# Replacements in a minibinder against a bacterial serine hydrolase

The target is a bacterial protein of the serine hydrolase family.

Target sequence: MAKIKNVVIAHCYGCEPSSHWFPWLENELKHDGLKVFVPNFGQDEVPMFDKWASALEAVLQKVDPSETVLIGHSLGGALIPRVLSGWKGEKFKAAFLVAAPFTDLGWPTLRPFFKKGVVGANVVEKVGVVKIFASDNDPYVPLEHAYKYQEILGGEVVIENGKEHLWQEEYEGLLHTVRQLFAGMKI

Starting minibinder: SKERQRRRRQKFLEKYMKKNPDAAELYAKLFEEFSSDPRYAGLSPDEIGDLTFLALSRRHGLNL

A model of the two together, with the target as the first chain:
């Protein structure tokens, strides 16, 4: 069983690598001996799927997929399955989607991203362990979107209570989940 | 449901605007602007609320 060595964090719309829990999680995981990548997709008002996908793919070429966990917040969570739908390489160890919208939420600035970035039926073959994190009071993303991703990817939906868009500065439950996988625990 | 999601949005907005008084003022202003805009004449107050939330979020850097 391959031990995880890499974690890739895909940030949200209007965010940067230093947003929310990203730097905190990076620091904790580096202390655990993991290599952490947080590509910067930029803060364009109209995010273009091809730009975000190219930036993520550049990182993915630097890692062994069988030893790599992909974690995405919000739009970054939507990015992961859409990039994996076109992925030709080896299967990734895990993907954790955090507050990930399945649609453009009716936002005109997000429409081009979701029109270009489609989730193919084959995506379930591109990743082993899937966990989908959602909050019961998210003001942007309905809980139904987590279940939409579960239909396509499988895996567990983890529902947080009162955590809004899951943009807290420290996300202990997420860290614990990565650590369980790092320890070789079945999750 | 759309109704349940709008209630979640409203609870968040009430909390956010208490912490950010300038956001409360901007929300009211944006709501009136959208309500008066001929482009949106057919929209319900709830739909105007949706537009207002989006515009406020972008103006205040609420990230998605």
């Amino acid at each position: 069983m391959a031990k995880i060595k890499n974690v890739v964090i895909a940030h949200c719309y209007g965010c940067e690598p230093s947003s929310h829990w990203f730097p905190w999680l990076e620091n904790e995981l580096k202390h655990d001996g993991l290599k952490v990548f947080v590509p910067n997709f930029g803060q364009d008002e109209v995010p273009m799927f091809d730009k975000w996908a190219s930036a993520l793919e550049a990182v993915l070429q630097k890692v062994d997929p069988s030893e790599t966990v992909l974690i995405g917040h919000s739009l970054g969570g939507a990015l992961i399955p859409r990039v994996l739908s076109g992925w030709k390489g080896e299967k990734f160890k895990a993907a954790f989607l955090v507050a990930a919208p399945f649609t453009d939420l009716g936002w005109p600035t997000l429409r081009p991203f979701f029109k270009k970035g489609v989730v193919g039926a084959n995506v379930v073959e591109k990743v082993g362990v899937v966990k989908i994190f959602a909050s019961d009071n998210d003001p942007y993303v309905p809980l139904e979107h987590a279940y939409k991703y579960q239909e396509i990817l499988g895996g567990e939906v983890v529902i947080e209570n009162g955590k809004e868009h899951l943009w807290q500065e420290e996300y202990e439950g997420l860290l614990h989940t990565v650590r369980q996988l790092f320890a070789g625990m079945k999750i | 449901s759309k109704e349940r999601q709008r209630r979640r949005r409203q609870k968040f907005l009430e909390k956010y605007m208490k912490k950010n008084p300038d956001a409360a003022e901007l929300y009211a202003k944006l709501f009136e602007e959208f309500s008066s805009d001929p482009r949106y004449a057919g929209l319900s107050p709830d739909e105007i609320g949706d537009l207002t939330f989006l515009a406020l979020s972008r103006r205040h850097g609420l990230n998605l």

All structures and binding outcomes here are computer predictions, not measurements.

Design 1. The starting sequence, the first incumbent, receives Gln5→Asn + Asn63→Gln. Gln5, in helix 1, hydrogen-bonds to the backbone of target Asp138 and Pro139 and rests on Pro142; Asn63, in the C-terminal tail, lies against target Gly14 and Cys15. The design is expected to be a weaker binder. It has no reliable pose, and the effects of shortening one amide and lengthening the other cannot be separated.

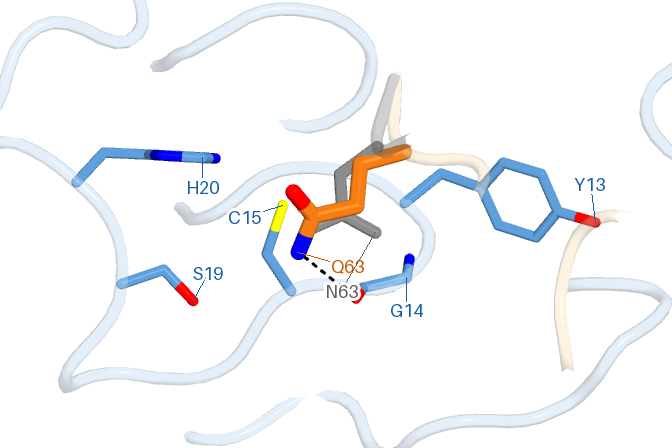
Asn63→Gln near target Gly14, Cys15, Ser19 and His20, with the old side chain gray, the new one orange and target residues blue. The close-ups each come from a single predicted structure, whose polar contacts are dashed; some don't hold up in repeat predictions, and the text doesn't count them.

Design 2. The replacements are Arg9→Lys + Phe53→Leu + Ser57→Tyr + Leu62→Phe. Arg9 grazes target Pro139, Phe53 in helix 3 covers target Pro139 and Tyr140, Ser57 hydrogen-bonds to that tyrosine, and Leu62 meets target Trp167. A much weaker binder is expected. Its placement is uncertain, though losing one ring and adding two others could upset a close fit.

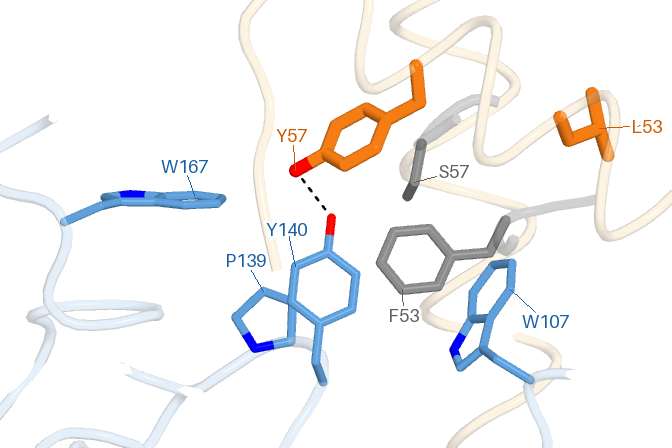
Ser57→Tyr and Phe53→Leu with target Trp107, Pro139, Tyr140 and Trp167.

Design 3. Arg9→Met + Leu64→Trp alters a marginal contact with target Pro139 and the binder's last residue. Leu64 sits among target Tyr13, Leu105, Trp107, Tyr140 and His165, its backbone hydrogen-bonded to Tyr13, Ser74 and Leu75. This design is expected to be a far weaker binder. No dependable pose emerges; the indole may be too large for the pocket, but the methionine could also contribute.

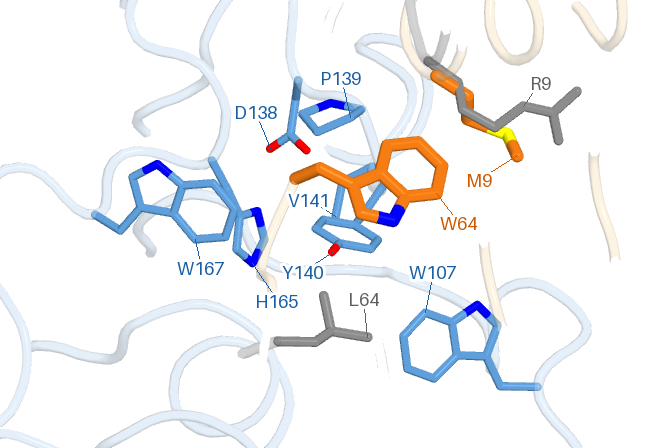
Leu64→Trp and Arg9→Met, overlaid on the incumbent's pose, with target Trp107, Pro139, Tyr140, His165 and Trp167.

Design 4. Asn63→Gln is made alone, adding a methylene to the side chain beside target Gly14 and Cys15. The result is expected to be a much weaker binder. The longer amide is evidently unfavorable in the starting background, and without a trustworthy pose the contacts cannot say why.

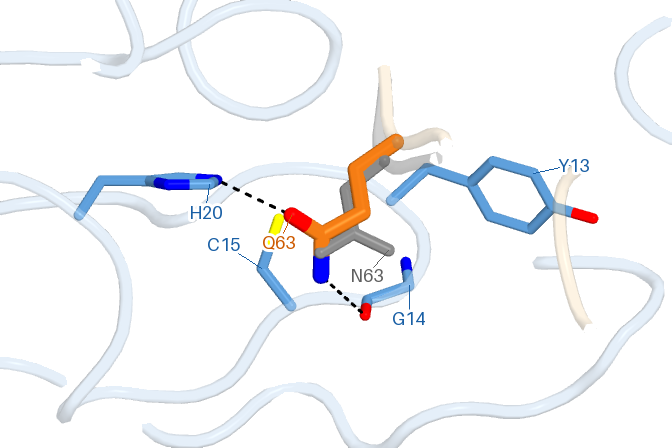
Asn63→Gln beside target Tyr13, Gly14, Cys15 and His20.

Design 5. Phe53→Val + Ser57→Val changes two helix 3 residues that touch target Tyr140, the first also reaching Pro139. The expectation is a far weaker binder, with no settled pose. Valine offers neither the broad ring nor the hydroxyl, and its β-branching suits a helix poorly; any of these could matter.

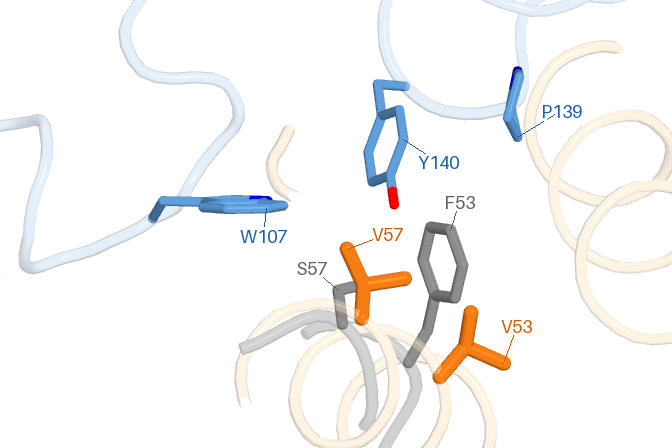
Phe53→Val and Ser57→Val, overlaid on the incumbent's pose, with target Trp107, Pro139 and Tyr140.

Design 6. In Lys15→Arg + Leu62→Phe, the outgoing lysine forms a salt bridge with target Glu164 and the leucine leans on target Trp167. The design is expected to be a weaker binder. Its pose is doubtful. Charge and hydrophobicity are both preserved, so the larger size or different shape of either side chain may be responsible.

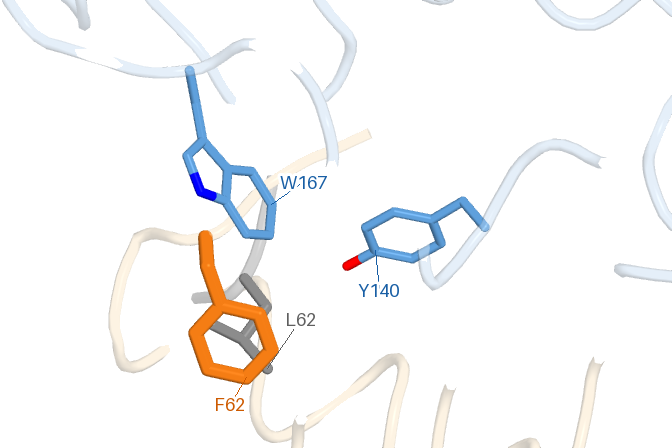
Leu62→Phe with target Tyr140 and Trp167.

Design 7. Ser1→Asp puts an acid at the N-terminus, where serine only brushes target Glu144. This is expected to be about as strong a binder as the incumbent, which stays. The aspartate makes no lasting target contact, suggesting that this side chain contributes little.

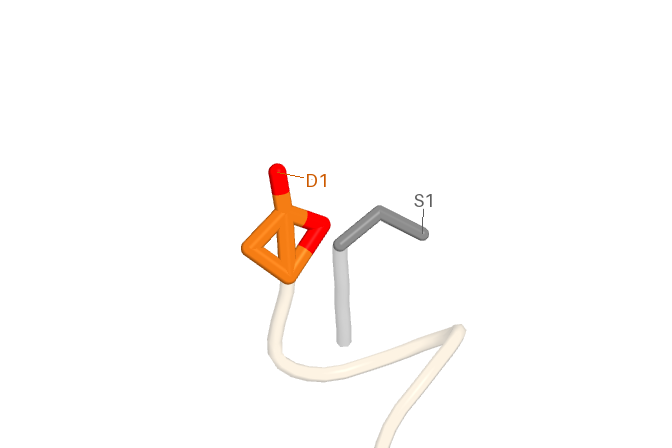
Ser1→Asp, with no target residue near enough to be drawn.

Design 8. The replacements are Gln5→Asn + Arg8→Asn + Leu51→Gln + Asn63→Gln. Gln5 and Asn63 have the contacts given in design 1, Arg8 hydrogen-bonds to the backbone of target Asp136 and touches Asn137, and Leu51 has no steady partner. The design is expected to be a much stronger binder and becomes the incumbent. Asn5 retains target Asp138 and Pro142, Asn8 keeps the arginine's contacts, and Gln51 skims target Gly106. Gln63 adds hydrogen bonds to target Ser19 and the Gly14 backbone, and its own backbone bonds to His20. Binder Ser1, Arg9 and Leu64 gain hydrogen bonds to target Glu144, Pro139 and His165 respectively, although Leu64 loses Leu75 and Leu105. Since the replacements at 5 and 63 fared poorly in design 1, Asn8, Gln51 or both probably permit a seating in which the longer Gln63 becomes useful.

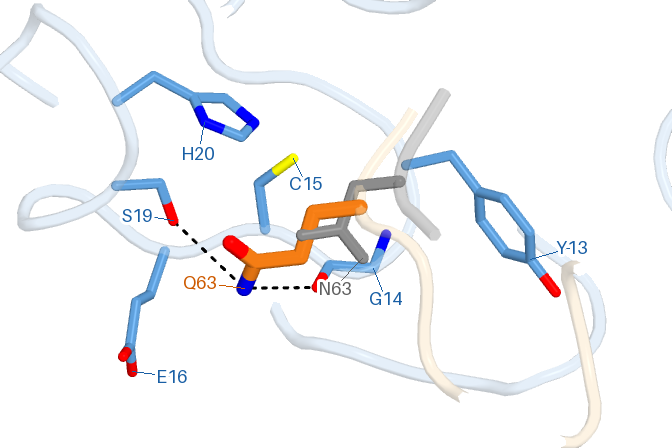
Asn63→Gln among target Tyr13, Gly14, Cys15, Glu16, Ser19 and His20.

Design 9. The new incumbent receives Leu54→Glu + Arg58→Glu + Gln63→Leu + Leu64→Val. Leu54 contacts target Trp107, Arg58 pairs with target Glu45, Gln63 holds its hydrogen-bond network, and Leu64 occupies the aromatic pocket. A far weaker binder is expected, and it cannot be placed with confidence. Plausible costs include charge against a tryptophan, repulsion from Glu45, the lost amide and an underfilled pocket.

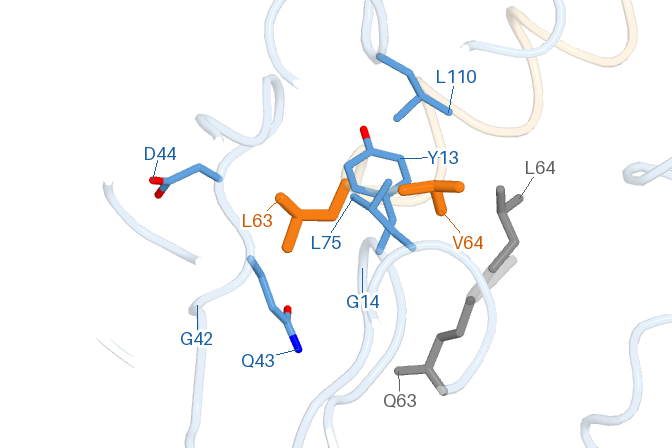
Leu64→Val and Gln63→Leu, overlaid on the incumbent's pose, with target Tyr13, Gly14, Gln43, Leu75 and Leu110.

Design 10. Arg4→Asn + Leu54→Ala + Gln63→Asn + Leu64→Phe revisits the Trp107 contact and the tail, and removes an arginine that just reaches target Leu143. This design is expected to be a weaker binder. Asn4 has no steady contact, Ala54 still meets target Trp107, and Phe64 fits among target Tyr13, Trp107, Tyr140 and His165. Asn63 lacks the side-chain hydrogen bonds to target Gly14 and Ser19. That loss and the smaller surface of Ala54 are likely costs, though neither is tested alone.

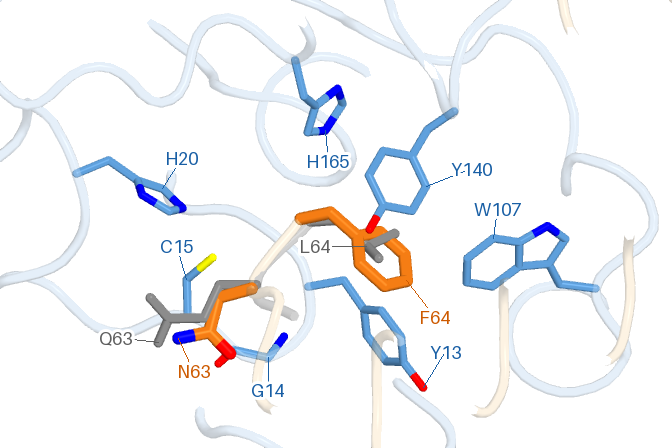
Leu64→Phe and Gln63→Asn with target Tyr13, Gly14, Cys15, His20, Trp107, Tyr140 and His165.

Design 11. Phe12→Leu + Lys15→His acts on helix 1, where Phe12 spans target Pro139, Glu164 and Trp167, and Lys15 pairs with Glu164. The design is expected to be a much weaker binder. No convincing pose is found. Leucine presumably covers less of the patch, while the shorter, mostly neutral histidine is a poor partner for a carboxylate.

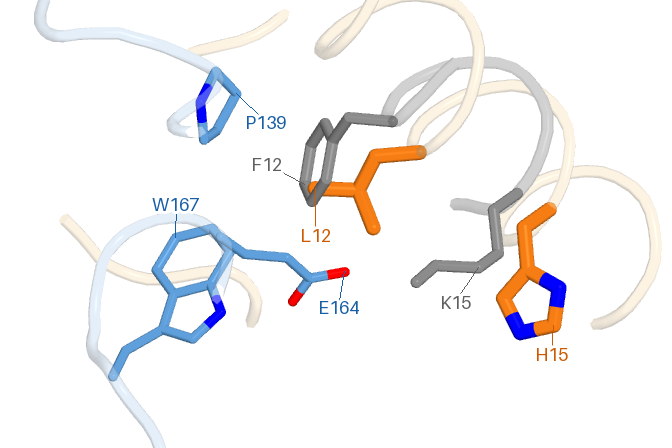
Phe12→Leu and Lys15→His facing target Pro139, Glu164 and Trp167.

Design 12. Lys29→Arg + Arg58→Ile changes a helix 2 residue with no steady target contact and the arginine salt-bridged to target Glu45. It is expected to be a stronger binder, and both replacements are carried forward. Arg29 stays clear of the target, whereas Ile58 settles against target Tyr13 and Trp107; binder Leu62 loses touch with target Trp167. Burying aromatic surface may be worth more than an ion pair that competes with water, although an indirect effect of Arg29 is not excluded.

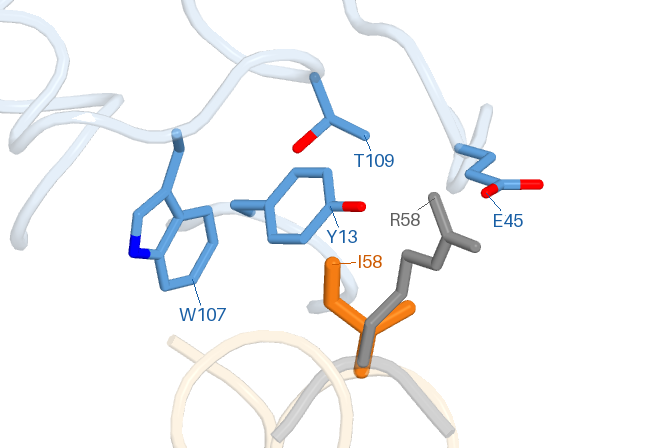
Arg58→Ile with target Tyr13, Glu45, Trp107 and Thr109.

Design 13. The replacements are Ser1→Glu + Arg4→Phe + Gln51→Thr + Phe53→Arg. In the incumbent, the Ser1 backbone bonds to target Glu144, Arg4 bonds to the backbone of target Asp136, Gln51 lightly touches target Gly106 and Pro108, and Phe53 covers target Pro139 and Tyr140. The outcome is expected to be a far weaker binder, with an unresolved pose. Putting a charge on the Pro139–Tyr140 patch is one suspect, and losing the Arg4 hydrogen bond is another.

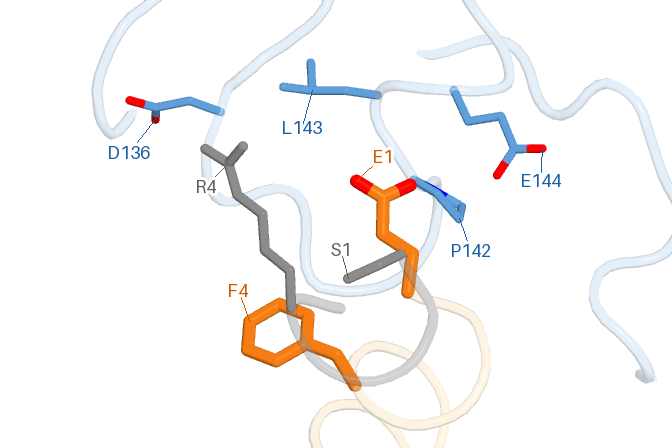
Ser1→Glu and Arg4→Phe near target Asp136, Pro142, Leu143 and Glu144.

Design 14. Asn5→Tyr alone replaces the small amide that bonds to the backbone of target Asp138 and rests on Pro142. A weaker binder is expected. Tyr5 lies across target Pro139, Tyr140 and Pro142 and bonds to the Tyr140 backbone instead. The wider contact apparently fails to repay the loss of the short link to Asp138.

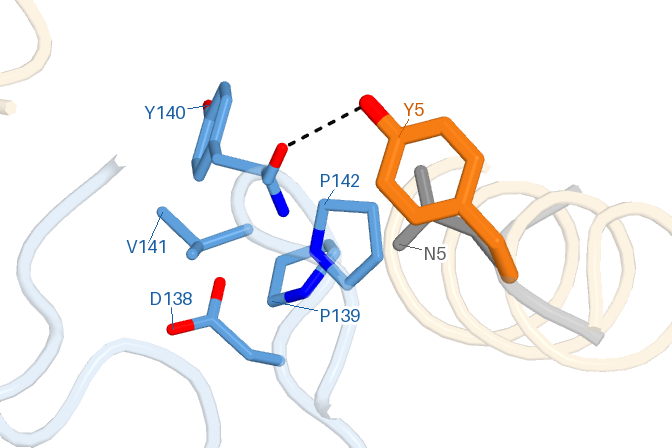
Asn5→Tyr along target Asp138, Pro139, Tyr140, Val141 and Pro142.

Design 15. Leu64→Phe is made alone, in the pocket lined by target Tyr13, Trp107 and Tyr140. The design is expected to be a stronger binder and takes over as incumbent. Phe64 keeps these neighbors and the backbone hydrogen bonds to target Tyr13, Ser74 and His165, while binder Leu62 regains target Trp167. A phenyl ring probably fills the aromatic pocket better than leucine, which suggests that the setback in design 10 came from its other replacements.

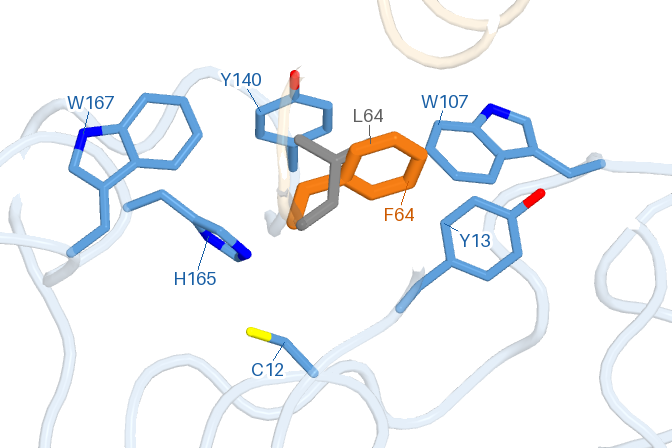
Leu64→Phe among target Cys12, Tyr13, Trp107, Tyr140, His165 and Trp167.

Design 15 is the best overall, with a confidently modelled interface, and is expected to be a much stronger binder than the start. It carries Gln5→Asn + Arg8→Asn + Lys29→Arg + Leu51→Gln + Arg58→Ile + Asn63→Gln + Leu64→Phe.

Final minibinder: SKERNRRNRQKFLEKYMKKNPDAAELYARLFEEFSSDPRYAGLSPDEIGDQTFLALSIRHGLQF

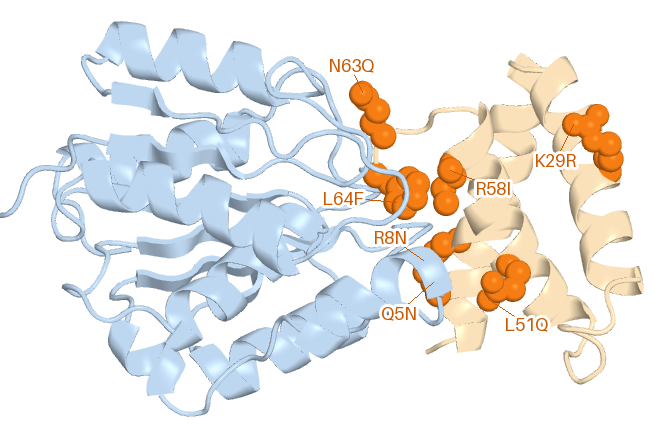
The final complex, with the target pale blue, the binder pale orange and side chains that differ from the start as orange spheres.

The predictions favor a binder anchored by its tail, with phenylalanine at 64 in the target's aromatic pocket and glutamine at 63 reaching target Gly14 and Ser19. That glutamine is favored only in company, here with Asn5, Asn8 and Gln51, which bond to the target backbone at Asp138, Asp136 and Gly106. Nonpolar binder side chains cover the target's rings: Phe12 and Phe53 at Pro139, Leu54 at Trp107, Ile58 at Tyr13 and Leu62 at Trp167. Binder Ser57 supplies a small hydroxyl for target Tyr140, and Lys15 a positive charge for target Glu164.

The predictions disfavor tyrosine at binder position 5. On the less certain evidence of combined replacements, they also argue against tryptophan or valine at 64, phenylalanine at 62, loss of the rings at 12 and 53, loss of Ser57 or Lys15, and charges at 53 or 54.